Fitting an antibody to a DUF433 protein

A histidine sits in a loop of the target, a DUF433 domain-containing protein from Thermodesulfobacteriota, just where the heavy and light chains of an antibody Fv meet it. None of the antibodies here has been made or tested, so every structure and binding effect is a computed prediction.

The target: MSNPGIAGGRPVIEGTRITVNCIAGYYQLGMSIDEILDSLHHLTPSQVHSALAYYFDHQDEINLDLEEIANIEYWKNQVQSHPEQ

The starting antibody: VH: EVQLVESGGGLVQPGGSLRLSCAASGYTFSSHELHWVRQAPGKGLEWVGMIFPGTGDTRFNPNFKDRFTISADTSKNTAYLQMNSLRAEDTAVYYCATIVGDSLGLDYWGQGTLVTVSS VL: DIQMTQSPSSLSASVGDRVTITCKSSQSIYLIFLFLNFLAWYQQKPGKAPKLLIYWADNLQSGVPSRFSGSGSGTDFTLTISSLQPEDFATYYCQQYYSLPETFGQGTKVEIK

Numbering runs sequentially along each chain. Antibody residues are marked heavy or light, and the rest belong to the target.

That histidine is His42, surrounded by heavy Glu33, heavy Phe52, heavy Leu104 and light Tyr97. Its neighbour His41 meets CDR-L3, while CDR-L1 lays hydrophobic side chains across the target's helices. This starting design is the first running best.

The light Leu36→Arg + light Tyr97→Phe candidate is predicted to bind neither better nor worse than the running best. The arginine gives up leucine's packing on the positively charged Arg17. The phenylalanine packs against His42 and keeps the hydrogen bond to it, which uses the backbone and needs no hydroxyl. Ties are not carried forward.

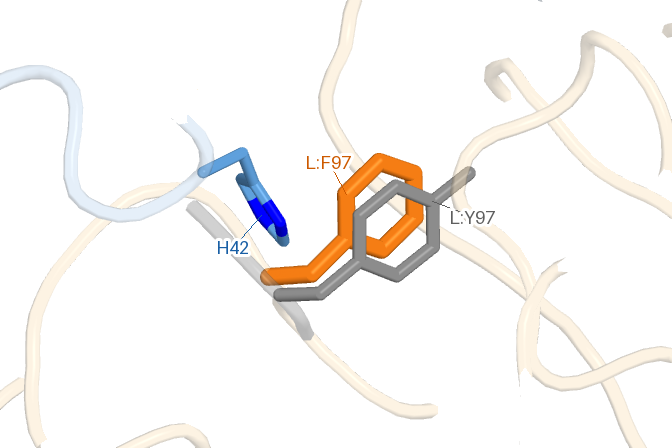
Light Tyr97→Phe beside His42, with the old side chain gray, the new one orange and the target blue. In every panel, a dashed line is a polar contact in that particular model; the text counts only contacts that most of the models share.

Taken together, heavy Glu33→Gln + heavy Phe52→Met + light Leu100→Trp appear to disfavor predicted binding. The original residues hydrogen-bond to His42 and cover the loop from His41 to Thr44. The candidate has no reliable placement on the target, so the blame cannot be divided.

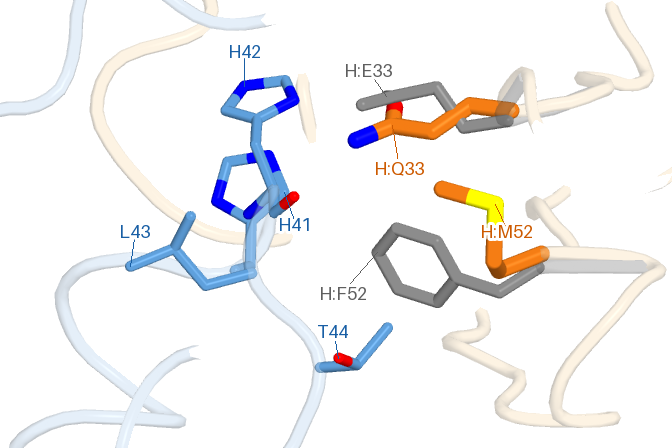
Heavy Phe52→Met and heavy Glu33→Gln, laid onto the earlier pose beside His41 through Thr44.

Heavy Phe52→Tyr + light Tyr98→Glu + light Leu100→Val leaves the modelled association about where it was. The new tyrosine packs only on Thr44, the glutamate merely grazes the target, and valine still rests on His41. Keeping an aromatic ring and a hydrophobic partner for this loop may be enough.

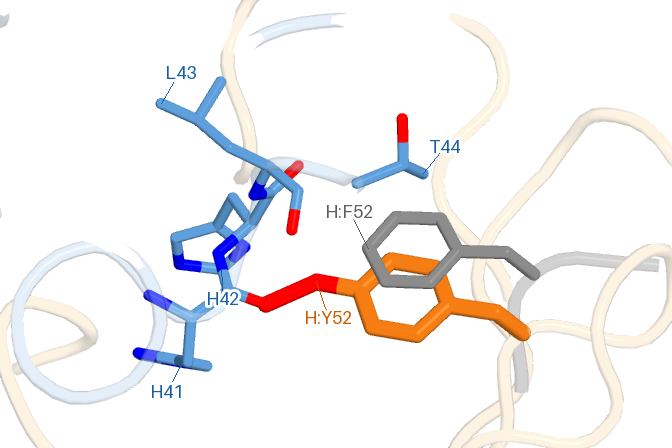
Heavy Phe52→Tyr with His41, His42, Leu43 and Thr44.

Carrying heavy Phe52→Leu + light Leu31→Ser, the antibody is impaired in predicted binding. It gives up the ring lying along His42 to Thr44 and the leucine against Tyr26. Lost packing is a plausible cause, though the new pose is too uncertain to show it.

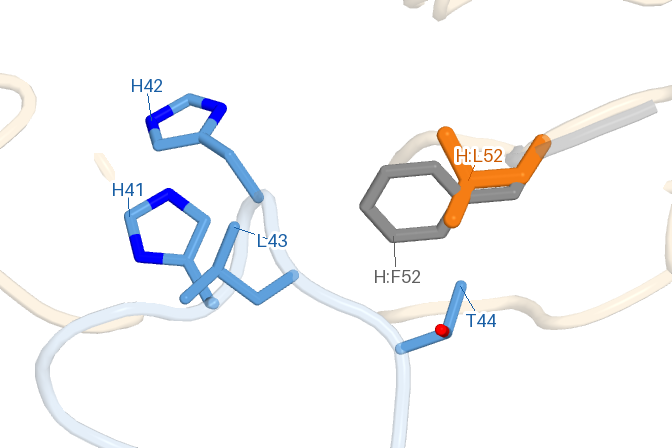
Heavy Phe52→Leu beside His41 through Thr44.

With heavy Arg59→Asn + light Phe33→Arg, computed binding comes out weaker than for the running best. Heavy Arg59 only brushes the target, whereas light Phe33 nestles among Cys22, Gly25, Leu29 and Leu66. No dependable pose emerges, but a charge probably suits that nonpolar patch poorly.

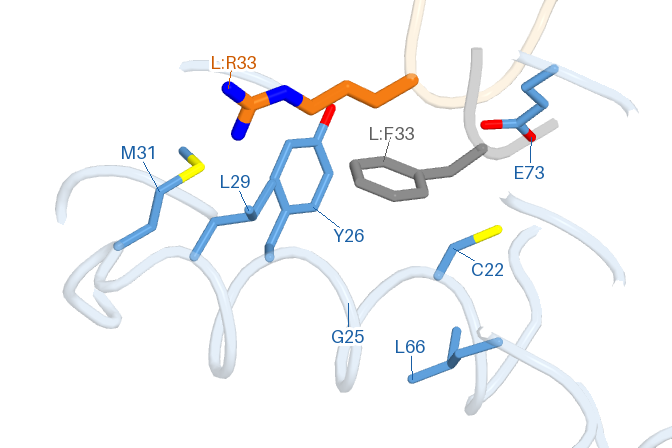
Light Phe33→Arg among Cys22, Gly25, Tyr26, Leu29 and Leu66.

The predicted affinity of heavy Leu104→Asn + light Tyr30→Lys trails that of the running best. Beforehand, the leucine packs against His42 and the tyrosine hydrogen-bonds to Glu73. Lysine could in principle pair with Glu73, which casts suspicion on the polar asparagine, but there is no trustworthy structure to check.

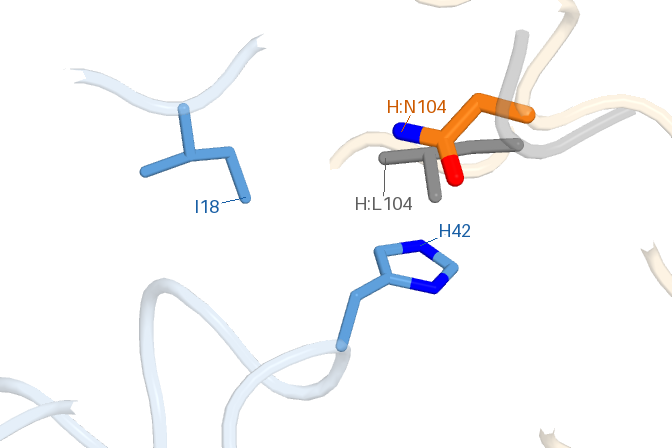
Heavy Leu104→Asn, laid onto the earlier pose beside Ile18 and His42.

The light Leu36→Thr + light Ser99→Tyr candidate looks level with the running best in predicted binding. Threonine hardly reaches Arg17, heavy Asp102 also stops packing there, and the tyrosine only skims His41. Packing on Arg17 seems fairly dispensable.

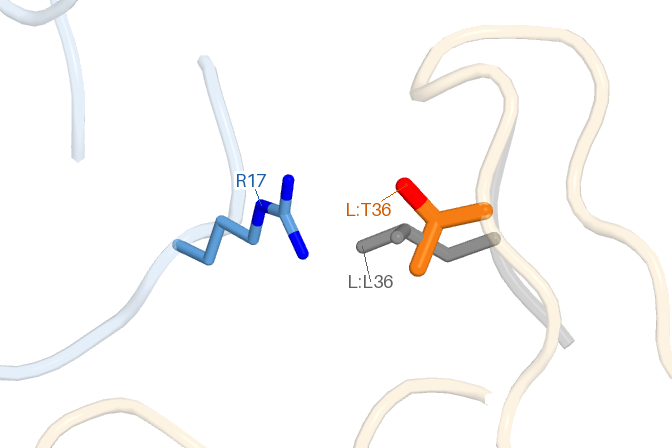
Light Leu36→Thr next to Arg17.

As a pair, heavy Phe52→Met + light Phe33→Ser appear to disfavor predicted binding severely. Aromatic rings vanish from both the histidine loop and the helical patch, and no convincing pose remains. A small polar serine is unlikely to cover the surface that phenylalanine did.

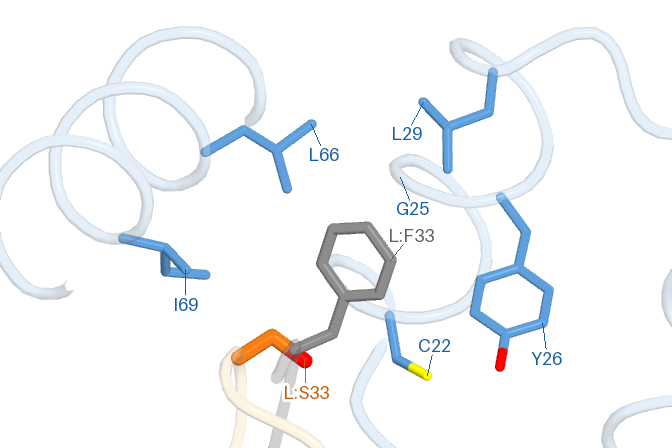
Light Phe33→Ser, laid onto the earlier pose near Cys22, Gly25, Leu29 and Leu66.

Heavy Thr55→Val + heavy Arg59→Ser does not appreciably alter the modelled association. Valine picks up packing on Thr44, while serine drops the arginine's glancing contacts with Leu37, His41 and Leu43. The effects may be small, or may cancel.

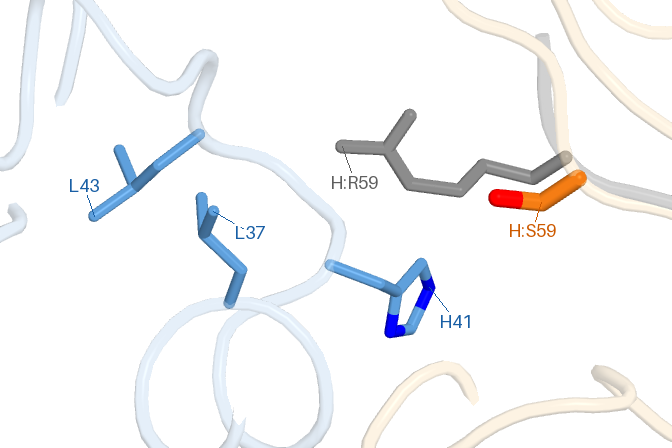
Heavy Arg59→Ser with Leu37, His41 and Leu43.

Carrying heavy Phe52→His + light Tyr30→Phe + light Tyr97→Trp, the antibody is expected to bind less well. The changes put a more polar ring and a bulkier one beside His42, and remove the hydroxyl available to Glu73. With the pose unresolved, any of them could be responsible.

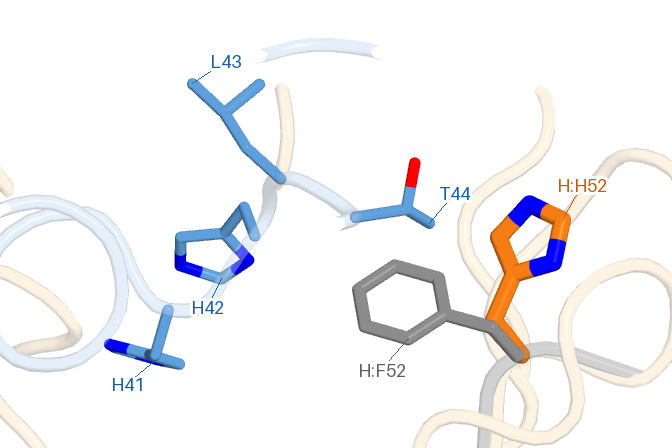
Heavy Phe52→His, laid onto the earlier pose beside His41 through Thr44.

With heavy Phe52→Asn + light Tyr97→Phe, predicted binding comes out weaker. The placement is again uncertain, but the same light-chain change was tolerated in the first candidate. That points toward the asparagine, a poor substitute for a broad hydrophobic ring.

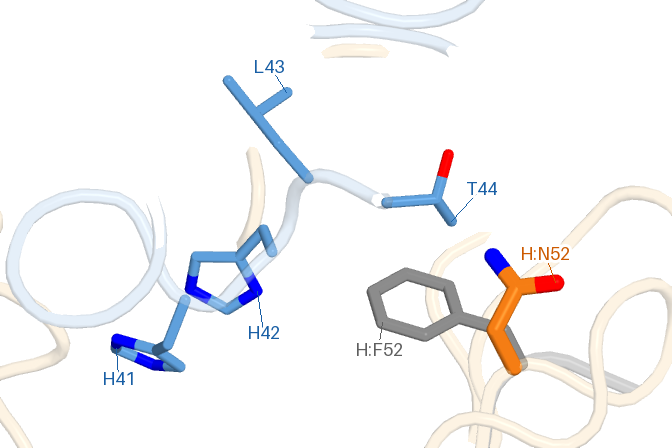
Heavy Phe52→Asn with His41, His42, Leu43 and Thr44.

The computed affinity of light Leu34→Phe + light Leu100→Phe falls short of the running best's. Light Leu34 fits against Ile18, Thr19 and Cys22, and light Leu100 against His41. Larger rings may crowd these spots, although no firm pose confirms that.

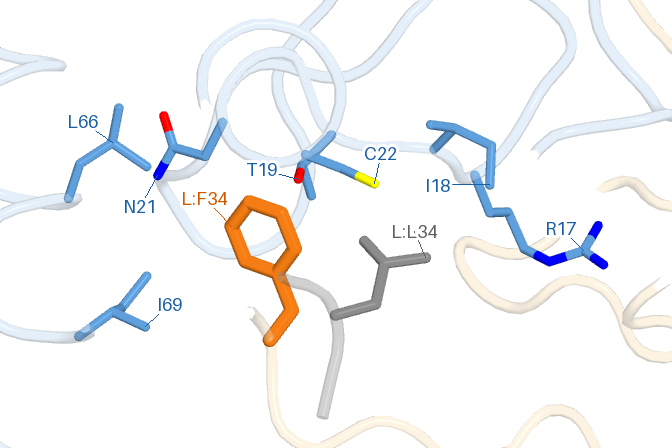
Light Leu34→Phe near Ile18, Thr19 and Cys22.

The heavy Ile99→Val + light Asn59→Asp candidate is predicted to be a better binder than the running best. Neither original residue has a steady contact, but the new CDR-L2 aspartate forms a salt bridge with Arg17. That is the likelier cause, though the valine could act indirectly. Elsewhere, light Tyr97 gains packing on His42 and light Tyr30 loses its hydrogen bond to Glu73. Both changes enter the running best.

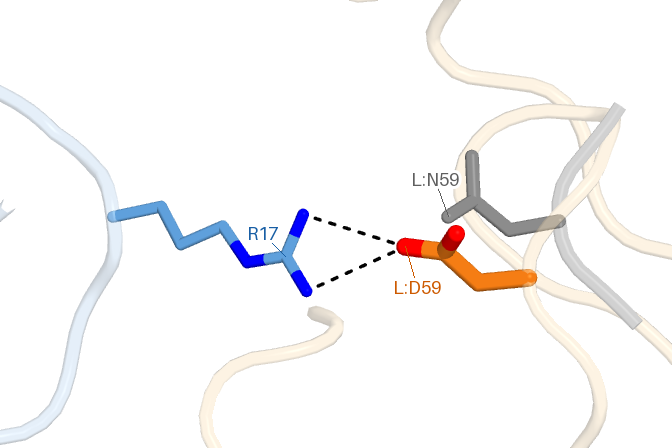
Light Asn59→Asp beside Arg17.

Together, light Tyr30→Arg + light Ser99→Arg appear to disfavor modelled binding. Where the old residues made only faint contact, light Arg30 forms a salt bridge with Glu73 and light Arg99 hydrogen-bonds to Ser39. However, light Arg30 also approaches the like charge of Lys76, and light Phe35 trades Ile69 for Glu73. These mixed contacts do not clearly explain the loss.

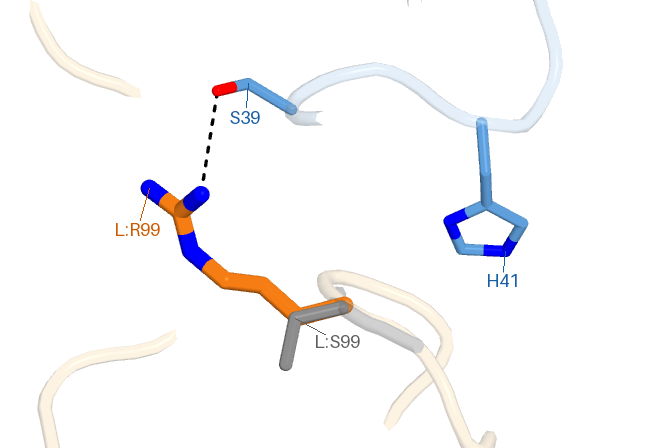
Light Ser99→Arg with Ser39 and His41.

Light Tyr30→Trp + light Tyr97→Gly + light Leu100→Ser greatly weakens the predicted association and leaves no credible pose. Light Tyr30 only grazes Lys76 in the running best, so the more probable damage is in CDR-L3, where glycine and serine strip away packing on His42 and His41.

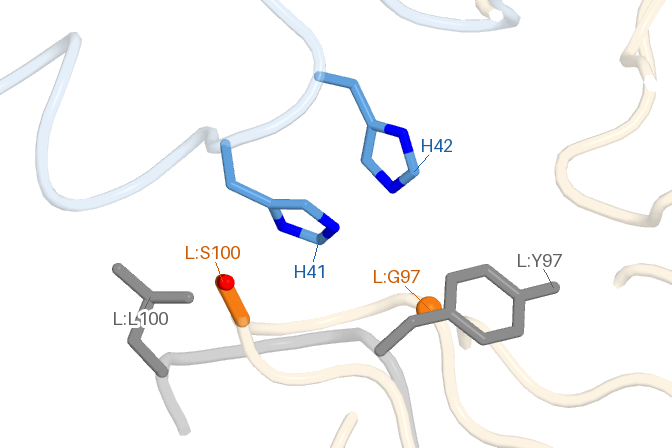
Light Tyr97→Gly and light Leu100→Ser beside His41 and His42.

Carrying light Tyr30→Arg + light Leu31→Asp, the antibody is essentially unchanged in predicted binding. Aspartate turns a loose contact into a hydrogen bond with Tyr26, and arginine again sits near both Glu73 and Lys76. New polar bonds may only repay the cost of shedding water.

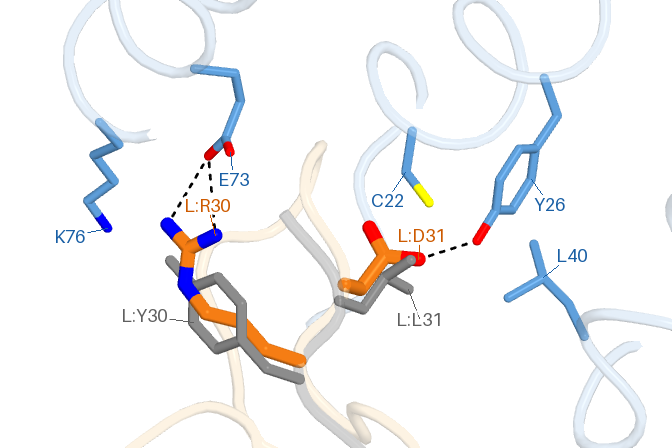
Light Leu31→Asp and light Tyr30→Arg with Tyr26, Glu73 and Lys76.

With light Leu31→Asp + light Ser99→Arg, computed binding comes out stronger than for the running best. Both new side chains hydrogen-bond to Tyr26, as does light Tyr98, and the arginine packs on Ser39 and bonds to its backbone. Heavy Asp102 also gains a salt bridge to Arg17, and heavy Leu104 reaches Ile18. Neither change produced a gain when paired with light Arg30, so they may work cooperatively. Both are carried forward.

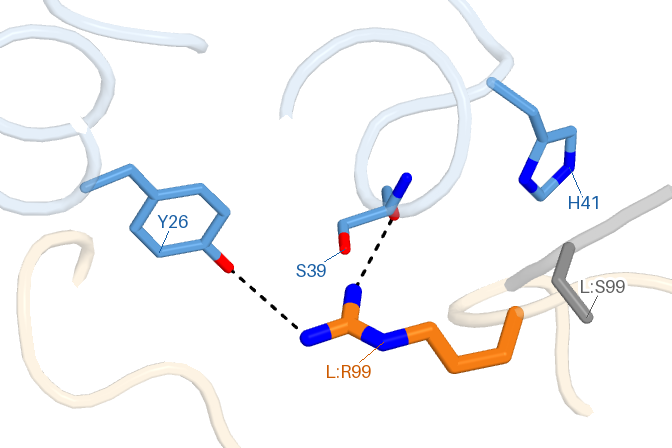
Light Ser99→Arg with Tyr26, Ser39 and His41.

The predicted affinity of heavy Thr55→Ile + heavy Asp102→Gly + light Tyr30→Arg exceeds that of the running best. Isoleucine adds packing on Thr44, and arginine pairs with Glu73 despite nearby Lys76. Glycine surrenders the aspartate's salt bridge to Arg17, but may let CDR-H3 relax, since heavy Leu104 now reaches Thr16. Light Trp56 stops packing on Arg17, and heavy Arg59 loses a bond to the Leu43 backbone. No single change can take the credit, and all three are kept.

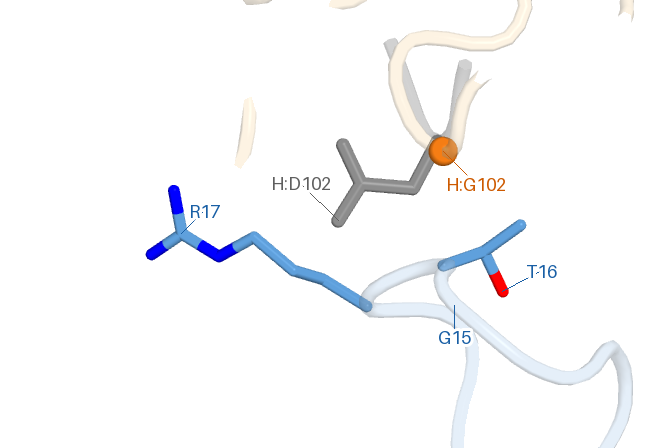
Heavy Asp102→Gly beside Gly15, Thr16 and Arg17.

That candidate is the overall best, predicted to bind far better than the start. It carries heavy Thr55→Ile + heavy Ile99→Val + heavy Asp102→Gly + light Tyr30→Arg + light Leu31→Asp + light Asn59→Asp + light Ser99→Arg.

Its sequence: VH: EVQLVESGGGLVQPGGSLRLSCAASGYTFSSHELHWVRQAPGKGLEWVGMIFPGIGDTRFNPNFKDRFTISADTSKNTAYLQMNSLRAEDTAVYYCATVVGGSLGLDYWGQGTLVTVSS VL: DIQMTQSPSSLSASVGDRVTITCKSSQSIRDIFLFLNFLAWYQQKPGKAPKLLIYWADDLQSGVPSRFSGSGSGTDFTLTISSLQPEDFATYYCQQYYRLPETFGQGTKVEIK

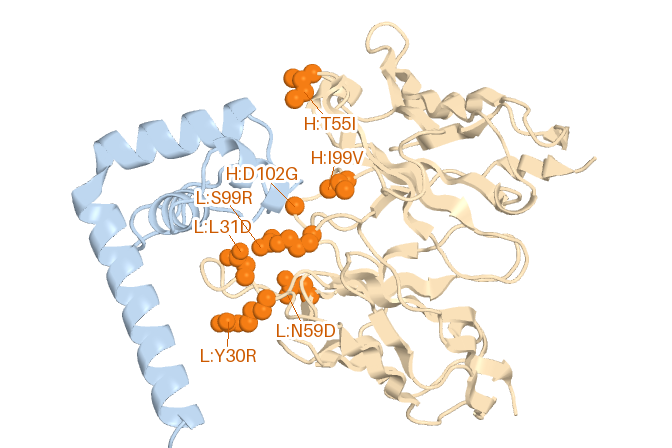
The whole final complex, with the target pale blue, the antibody pale orange and the side chains that differ from the start as orange spheres.

For this target, the predictions favor preserving the core contacts, although every lesson comes from grouped changes. His42 is best served by a phenylalanine or tyrosine ring at heavy 52 and light 97, alongside heavy Leu104 and hydrogen-bonding heavy Glu33. His41 takes light Glu102 and a modest aliphatic residue at light 100. The nonpolar surface around Cys22 suits light Phe33 and light Leu34.

Around that core, the predictions favor an acid at light 59 facing Arg17, and light Asp31 together with light Arg99 near Tyr26 and Ser39. Hydrophobic heavy Ile55 on Thr44 and light Arg30 at Glu73 are favored in company with heavy Gly102. They argue against small, polar or charged replacements for the core's hydrophobic residues, against bulky rings at light 34 and light 100, and against assuming that a new salt bridge will help regardless of its neighbours.